# Reading a nanobody interface through its swaps

The target was a putative bacterial transcriptional regulator of the Crp/Fnr family.

Target sequence: MTGVLDLKTTFPFISILGIDLRKEFEEACTLQSIKQGTQLTDSGASCRFMTFVLAGRIKIFKLSHEGREITLFRVTSGECCIMSAACILSGKPFPAIAVAEEPITAITLPGGFFADFFSRSLVLQQYVMGMFADRFEAMSMLLEEVAFNRMDNRLAKFLLQKHHQGKLTTTHEAIALEMGTAREVVSRLLNDFQKKGYVQLSRGELFIKSFEALSQLSEN

Starting nanobody, numbered sequentially along the chain: QVQLVESGGGSVQAGGSLRLSCAASGSSRVFNVMGWYRQAPGKQRELVAAIDRDGDPDYADFVKGRFTISRDNAKNTVYLQMNSLKPEDTAVYYCKAILIPPGGGGRGEDYWGQGTQVTVSS

Predicted structure:
Amino acid sequence: MTGVLDLKTTFPFISILGIDLRKEFEEACTLQSIKQGTQLTDSGASCRFMTFVLAGRIKIFKLSHEGREITLFRVTSGECCIMSAACILSGKPFPAIAVAEEPITAITLPGGFFADFFSRSLVLQQYVMGMFADRFEAMSMLLEEVAFNRMDNRLAKFLLQKHHQGKLTTTHEAIALEMGTAREVVSRLLNDFQKKGYVQLSRGELFIKSFEALSQLSEN
Amino acid sequence: QVQLVESGGGSVQAGGSLRLSCAASGSSRVFNVMGWYRQAPGKQRELVAAIDRDGDPDYADFVKGRFTISRDNAKNTVYLQMNSLKPEDTAVYYCKAILIPPGGGGRGEDYWGQGTQVTVSS
């Protein structure tokens, strides 16, 4: 067990709140211990408390209607739970599930206190918005990866359907038009296929180098 | 560019005293938080004491009353006076400093020293 009450080294923003606000913040904090495996929120659930993690790891994820998990991000030491912040500040719950992957040591604030304090402290506003910005960046990168993989599937299908004896005489712009996407997306995917050895690109021509690889990709 | 250099470690008999120092170089800015951590063999690194720019200290429960943390902002140096040392205090002691950049959203940049050995013989 670490020095769980060391707020300053874990949450350095506390050191720049100013004396009066720091005292007020620290007086409102409650220390919590949460067992591994505890589900902290349901989809659409909690606006009652704002959570700051001192130690441990919280997984934020969604379930597909078939029950498969998609991890969105994790909350670790020095970070706050943006799901709670979003719910308290906007009134719109974030539709994801939170679970303790490890034993958690955290501090919590009542939601009403957090909202009021947030409105009075630029320091807290900047800290919370920084957490949102980090999560937005992470989600944007995940979305790009998922979209790219779907386009991988579609491009592989297109090449397999349109080739003549392993060759396509076409342009990246023409392929993009037929696929309903941007030229830049097609070019990026074809260059990636070439790096992987699936195709060979020439001026105005494309040669399939591995039908097996494209067939496997097209079925995903 | 920021470097933290610890000094003052060594061997001492139980009940003795040591004074650790940690000098920061490579920054003209005053660190927002400075502190000491320790790690004994086979154990996790743990906080010993921390002090903010205003001189407000925090201590782990296990060292309260025996150790005193202080800092000299002009020298960018933090000190740990360790009295009534016990064999359980044997560890590598690490200096930590936290700098909050302007416009960084209150998030700190962490800097660590290389550590200094403290050995307390029974």

All structures and binding outcomes here were predicted by a model, and none was measured in an experiment.

## 1. I98W

The candidate carrying I98W was far inferior by the score to the starting design, which remained the reference. Ile98, in the binder's CDR3, had rested against target Thr9 and Pro12. Tryptophan kept both contacts and hydrogen-bonded to the Thr9 backbone, but the binder shifted, and its Arg107 lost a salt bridge to target Asp134. The large ring probably could not fit without disturbing the wider interface.

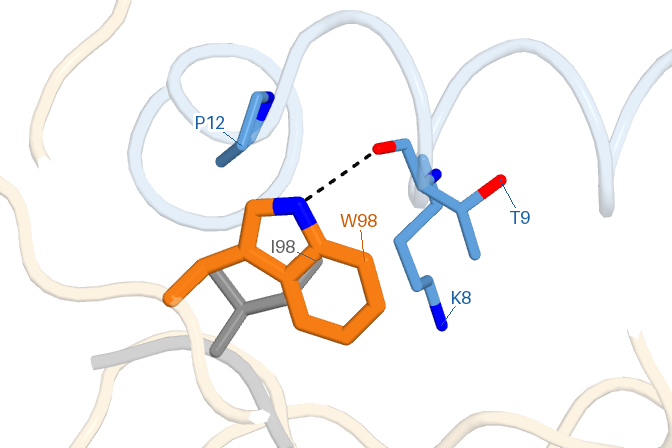
I98W beside target Lys8, Thr9 and Pro12, with the old side chain in gray, the new one in orange and target residues in blue. The close-ups each come from a single predicted structure, whose polar contacts are dashed; the text follows the consensus of the predictions, so the two can differ.

## 2. D58R

With D58R, the binder was much less likely to bind, by the model. Asp58 in its CDR2 had formed a salt bridge with target Lys8, whereas the arginine version found no reliable placement. Reversing the charge presumably removed an important attraction.

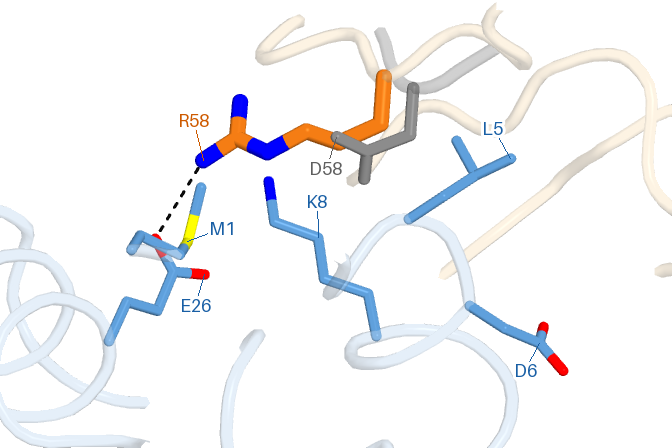
D58R with target Met1, Leu5, Asp6, Lys8 and Glu26.

## 3. G106L

G106L was predicted to strengthen binding, and this candidate became the reference. The binder's Gly106, in CDR3, had made a backbone-to-backbone hydrogen bond with target Phe13. Leucine instead nestled against target Phe13, Ile16, Val123, Gln126 and Tyr127. Covering this largely nonpolar helical patch, which glycine had no side chain to fill, apparently outweighed the lost bond.

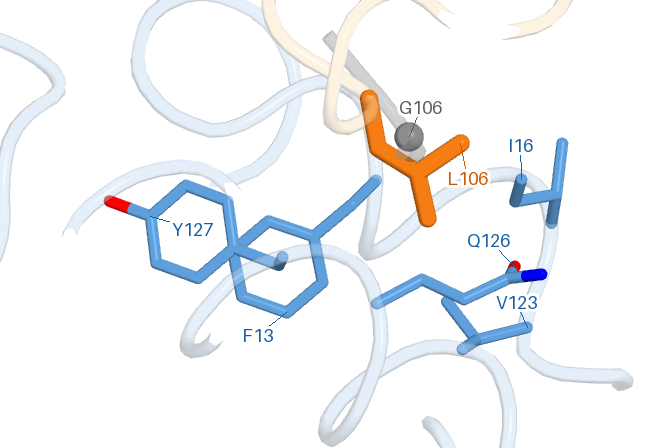
G106L among target Phe13, Ile16, Val123, Gln126 and Tyr127.

## 4. A50V/G105A

The paired swaps A50V/G105A proved superior by the score, and both were carried forward. In the binder's CDR2, Ala50 had only grazed target Thr9, and valine lightly brushed Leu5 as well. In CDR3, Gly105 had skimmed target Gln126, Tyr127 and Gly130, whereas alanine settled against Gly130. Binder Gly104 gained a backbone hydrogen bond to target Gln126, while binder Val33 lost contact with target Lys8. A better-seated CDR3 was a plausible explanation, but neither swap was tested alone.

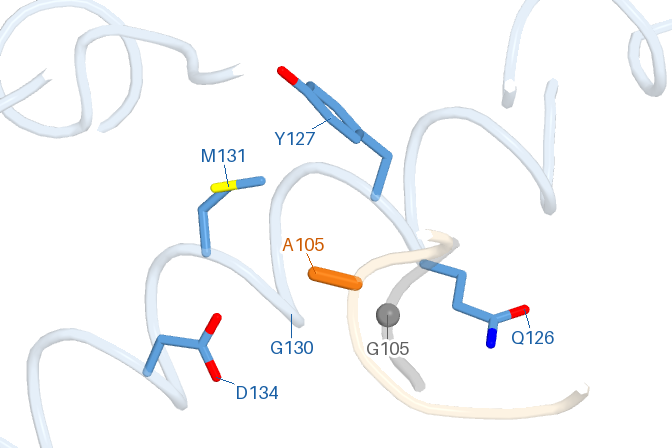
G105A near target Gln126, Tyr127, Gly130, Met131 and Asp134.

## 5. D56E/G104I

Together, D56E/G104I were predicted to weaken binding. Asp56 in the binder's CDR2 had formed salt bridges with target Lys8, Arg22 and Lys23. The longer glutamate kept a backbone hydrogen bond to Lys8 and touched Ile19, but lost those bridges despite its identical charge. At binder position 104, isoleucine traded the hydrogen bond to target Gln126 for packing, and nearby CDR3 contacts with target Glu79, Gly130 and Met131 disappeared. Either swap could have been responsible.

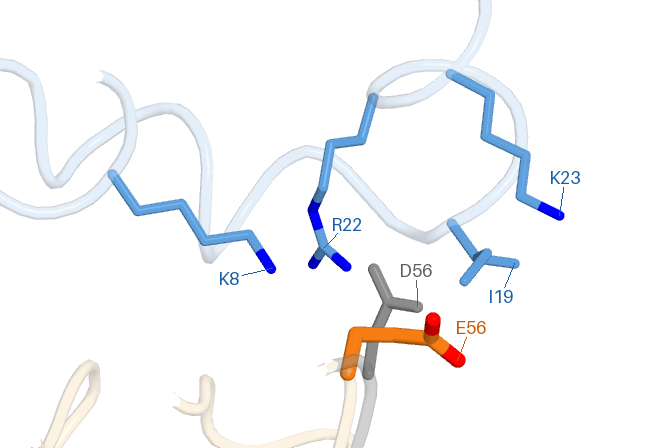
D56E with target Lys8, Ile19, Arg22 and Lys23.

## 6. Y59A

Y59A left the score essentially unchanged and was not kept. Both tyrosine and alanine at this CDR2 position of the binder made only glancing contact with target Leu5, so the ring seemed to contribute little.

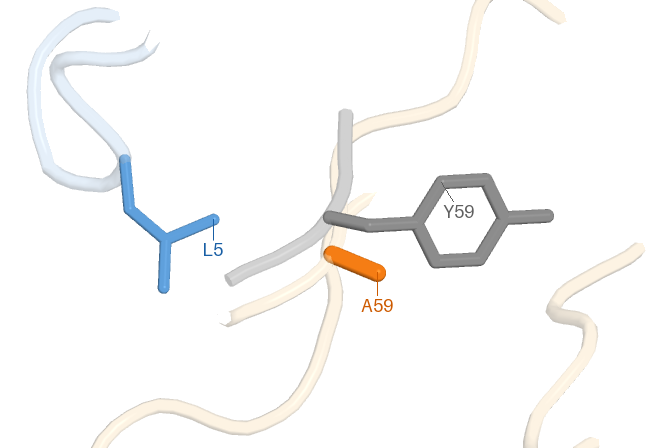
Y59A beside target Leu5.

## 7. R107K

After R107K, the binder was about as likely to bind, by the model, and the reference kept arginine. Its Arg107 had formed salt bridges with target Glu79 and Asp134 and leaned on Met131, close to the like-charged Arg135. Lysine preserved both bridges, while binder Ala105 took over the Met131 contact. Either positive side chain appeared to suit these acidic partners.

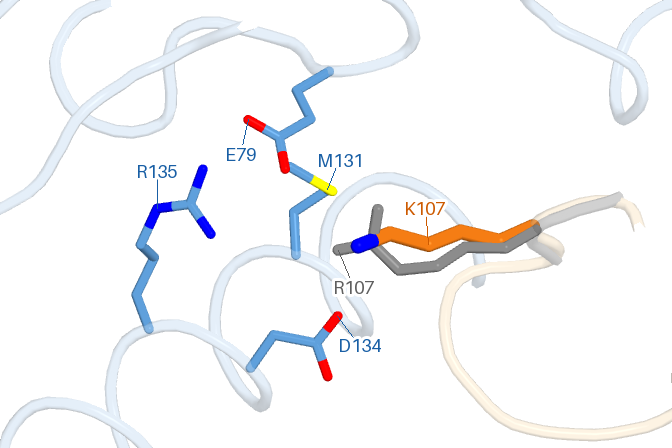
R107K with target Glu79, Met131, Asp134 and Arg135.

## 8. D58V

D58V was predicted to weaken binding severely. The binder's Asp58 had paired with target Lys8, although it also lay near the negatively charged target Glu26. With valine, the model could not place the binder confidently. Even a neutral replacement was costly, suggesting that the attraction to Lys8 mattered more than any repulsion from Glu26.

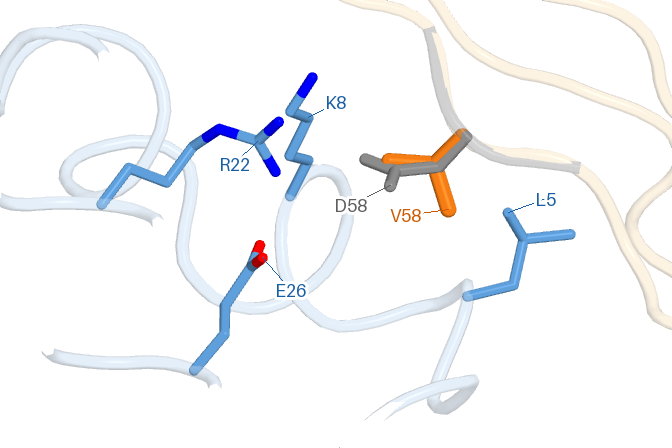
D58V laid onto the earlier design's pose, with target Leu5, Lys8, Arg22 and Glu26.

## 9. V50P

The V50P candidate scored about level with the reference, so valine stayed. The binder's Val50 had lightly touched target Leu5 and Thr9, whereas proline pressed against Leu5 and Lys8. Binder Val33 regained contact with target Lys8, but binder Asp52 lost its packing and salt bridge there. The gains and losses may have cancelled.

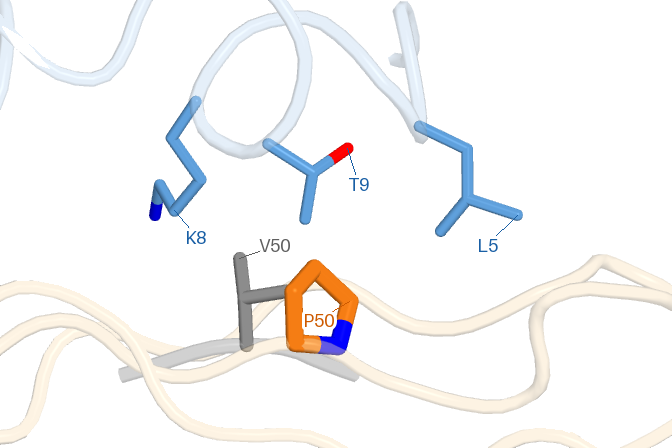
V50P near target Leu5, Lys8 and Thr9.

## 10. D58Y

By the score, D58Y was greatly inferior to the reference. The salt bridge from binder Asp58 to target Lys8 vanished, and the binder adopted a different pose, with tyrosine against target Ala28, Pro110 and Phe113. Like arginine and valine, tyrosine lacked a negative charge, which likely helped hold the original arrangement.

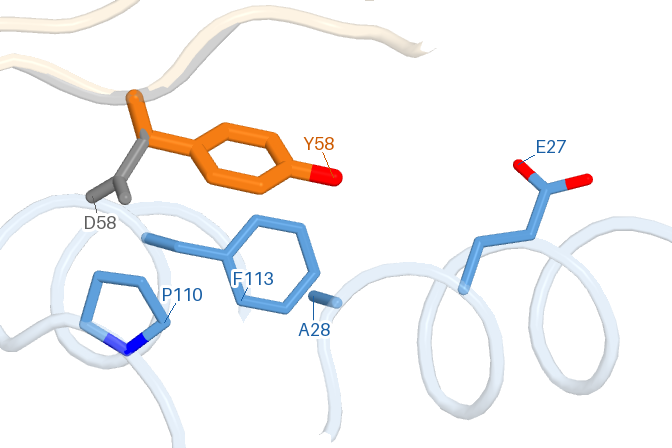
D58Y with the old binder laid onto the new pose, beside target Glu27, Ala28, Pro110 and Phe113.

## 11. G104Y/L106R

Combining G104Y/L106R made the binder far less likely to bind, by the model. Its Gly104 had hydrogen-bonded to target Gln126, but tyrosine found no consistent partner. At binder position 106, arginine left Phe13, Ile16, Val123 and Gln126 on the target, lying instead along Tyr127, Gly130, Met131 and Asp134 and forming a salt bridge with the last. Binder Ala105 also lost target Gly130. Uncovering the nonpolar patch probably hurt, although the two swaps' effects could not be separated.

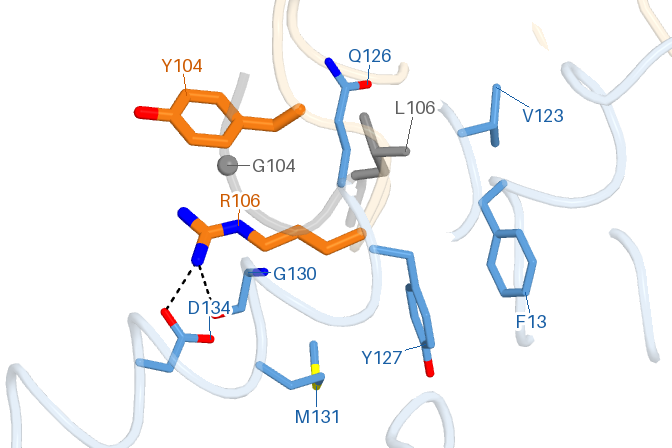
G104Y/L106R with target Phe13, Val123, Gln126, Tyr127, Gly130, Met131 and Asp134.

## 12. L106H

Binding was predicted to weaken with L106H. Histidine also abandoned most of the patch that binder Leu106 had covered, touching target Tyr127, Gly130 and Met131 and hydrogen-bonding to Asp134. Binder Ala105 moved from target Gly130 to Gln126 and Tyr127, binder Gly104 lost its hydrogen bond, and binder Arg107 lost its bridge to target Glu79. A new polar contact seemed a poor exchange for leucine's hydrophobic fit.

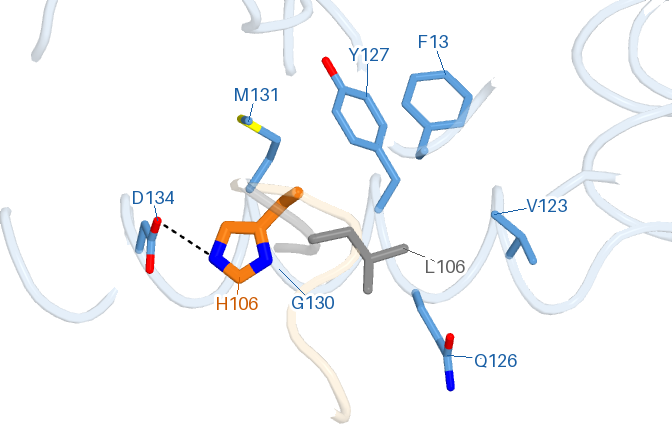
L106H with target Phe13, Val123, Gln126, Tyr127, Gly130, Met131 and Asp134.

## 13. I100V

I100V gave a candidate inferior by the score. Like the binder's Ile100, valine contacted target Pro12 and Ile16, but the rest of CDR3 rearranged. Binder Leu106 lost target Phe13 and picked up Gly130 and Met131, while binder Gly104 and Ala105 lost their holds on target Gln126 and Gly130, respectively. Isoleucine's extra carbon may have helped position the loop.

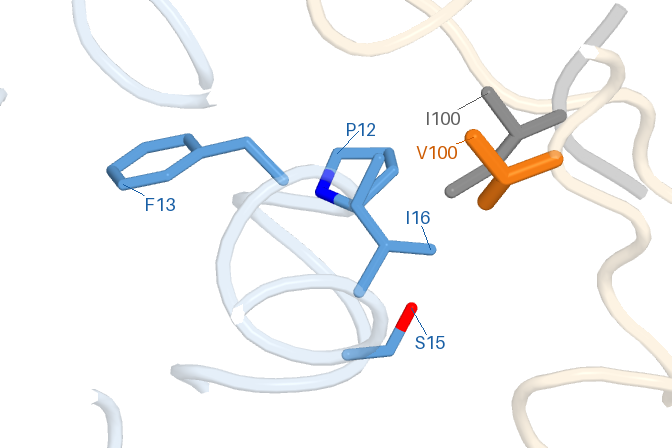
I100V beside target Pro12, Phe13, Ser15 and Ile16.

## 14. I100W

The model rated the I100W candidate much less likely to bind. Tryptophan kept the binder's contact with target Pro12 but lost Ile16, and binder residues 104 to 106 gave up the same contacts as with valine. Since both a smaller and a larger side chain unsettled the loop, this site appeared to need a close match in shape.

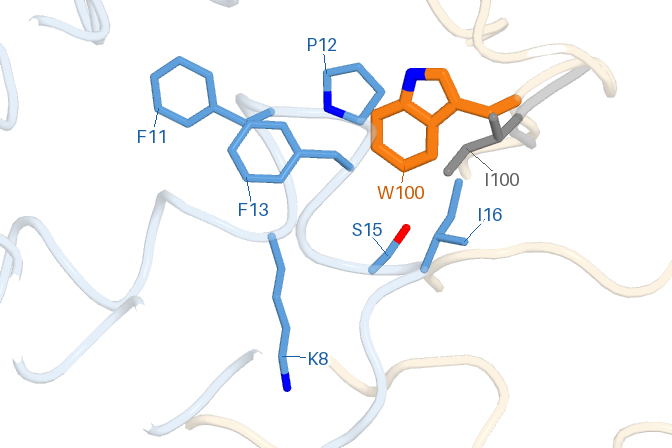
I100W with target Lys8, Phe11, Pro12, Phe13, Ser15 and Ile16.

## 15. D52T

D52T was superior by the score and entered the reference. In the binder's CDR2, Asp52 had both touched target Lys8 and formed a salt bridge with it. Threonine kept the packing and added target Ser15, though the bridge went, as did the backbone hydrogen bond from binder Asp56 to Lys8. With binder Asp56 and Asp58 still pairing with that lysine, another negative charge may have been worth less than a snug neutral side chain.

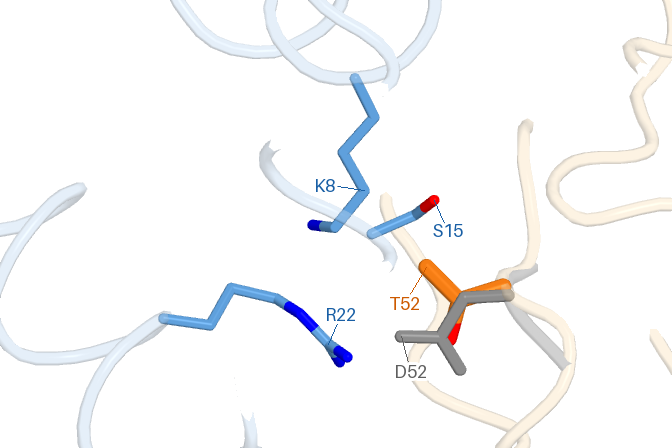
D52T with target Lys8, Ser15 and Arg22.

## 16. D54I

For D54I, the model predicted much weaker binding, and the swap was discarded. Asp54 in the binder's CDR2 had formed a salt bridge with target Arg22, and the isoleucine version had no dependable pose. Unlike the charge at position 52, this one seemed necessary, although only one replacement was tried.

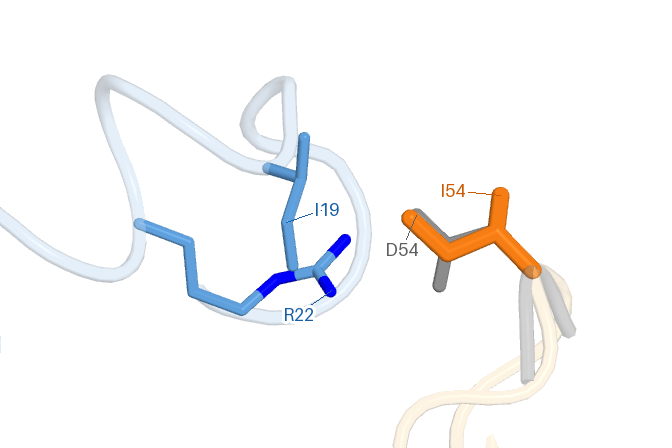
D54I laid onto the earlier design's pose, with target Ile19 and Arg22.

## The resulting design and what the target favored

The best design was candidate 15, carrying A50V/D52T/G105A/G106L. It was far superior to the start by the score, and its interface was predicted with confidence.

Final sequence: QVQLVESGGGSVQAGGSLRLSCAASGSSRVFNVMGWYRQAPGKQRELVAVITRDGDPDYADFVKGRFTISRDNAKNTVYLQMNSLKPEDTAVYYCKAILIPPGGALRGEDYWGQGTQVTVSS

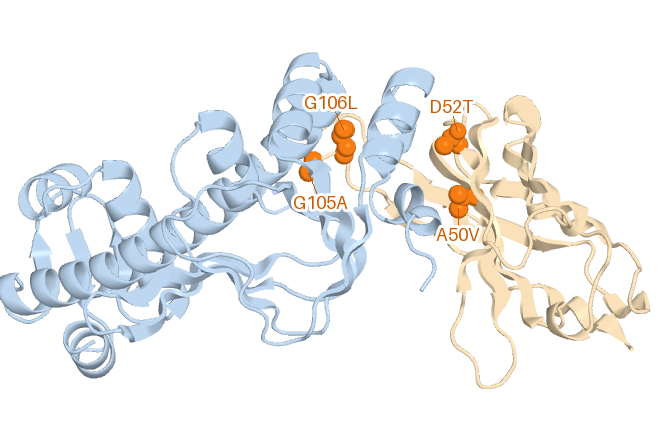
The final complex, with the target in pale blue, the binder in pale orange and side chains that differ from the start as orange spheres.

The predictions favored an acidic CDR2 facing target Lys8, Arg22 and Lys23. Binder Asp54 and Asp58 were the clearest requirements, with Asp56 supported less directly. Position 52 did better with threonine, while 50 and 59 tolerated the alternatives tried. The binder's framework residues Tyr37 and Leu47 met target Thr9 and Leu5/Asp6, respectively, but were never varied.

In CDR3, the predictions favored well-fitted aliphatic side chains: Ile98 against target Thr9 and Pro12, Ile100 against Pro12 and Ile16, and Leu106 on the patch around Phe13, Ile16 and Val123. Small residues at binder positions 104 and 105 suited the helix bearing target Gln126 and Gly130, though that evidence came from paired swaps. Either arginine or lysine at binder position 107 served target Glu79 and Asp134.

The model disfavored removing the binder's negative charge at 54 or 58, placing tryptophan at 98 or 100, shortening Ile100, and putting a polar side chain at 106.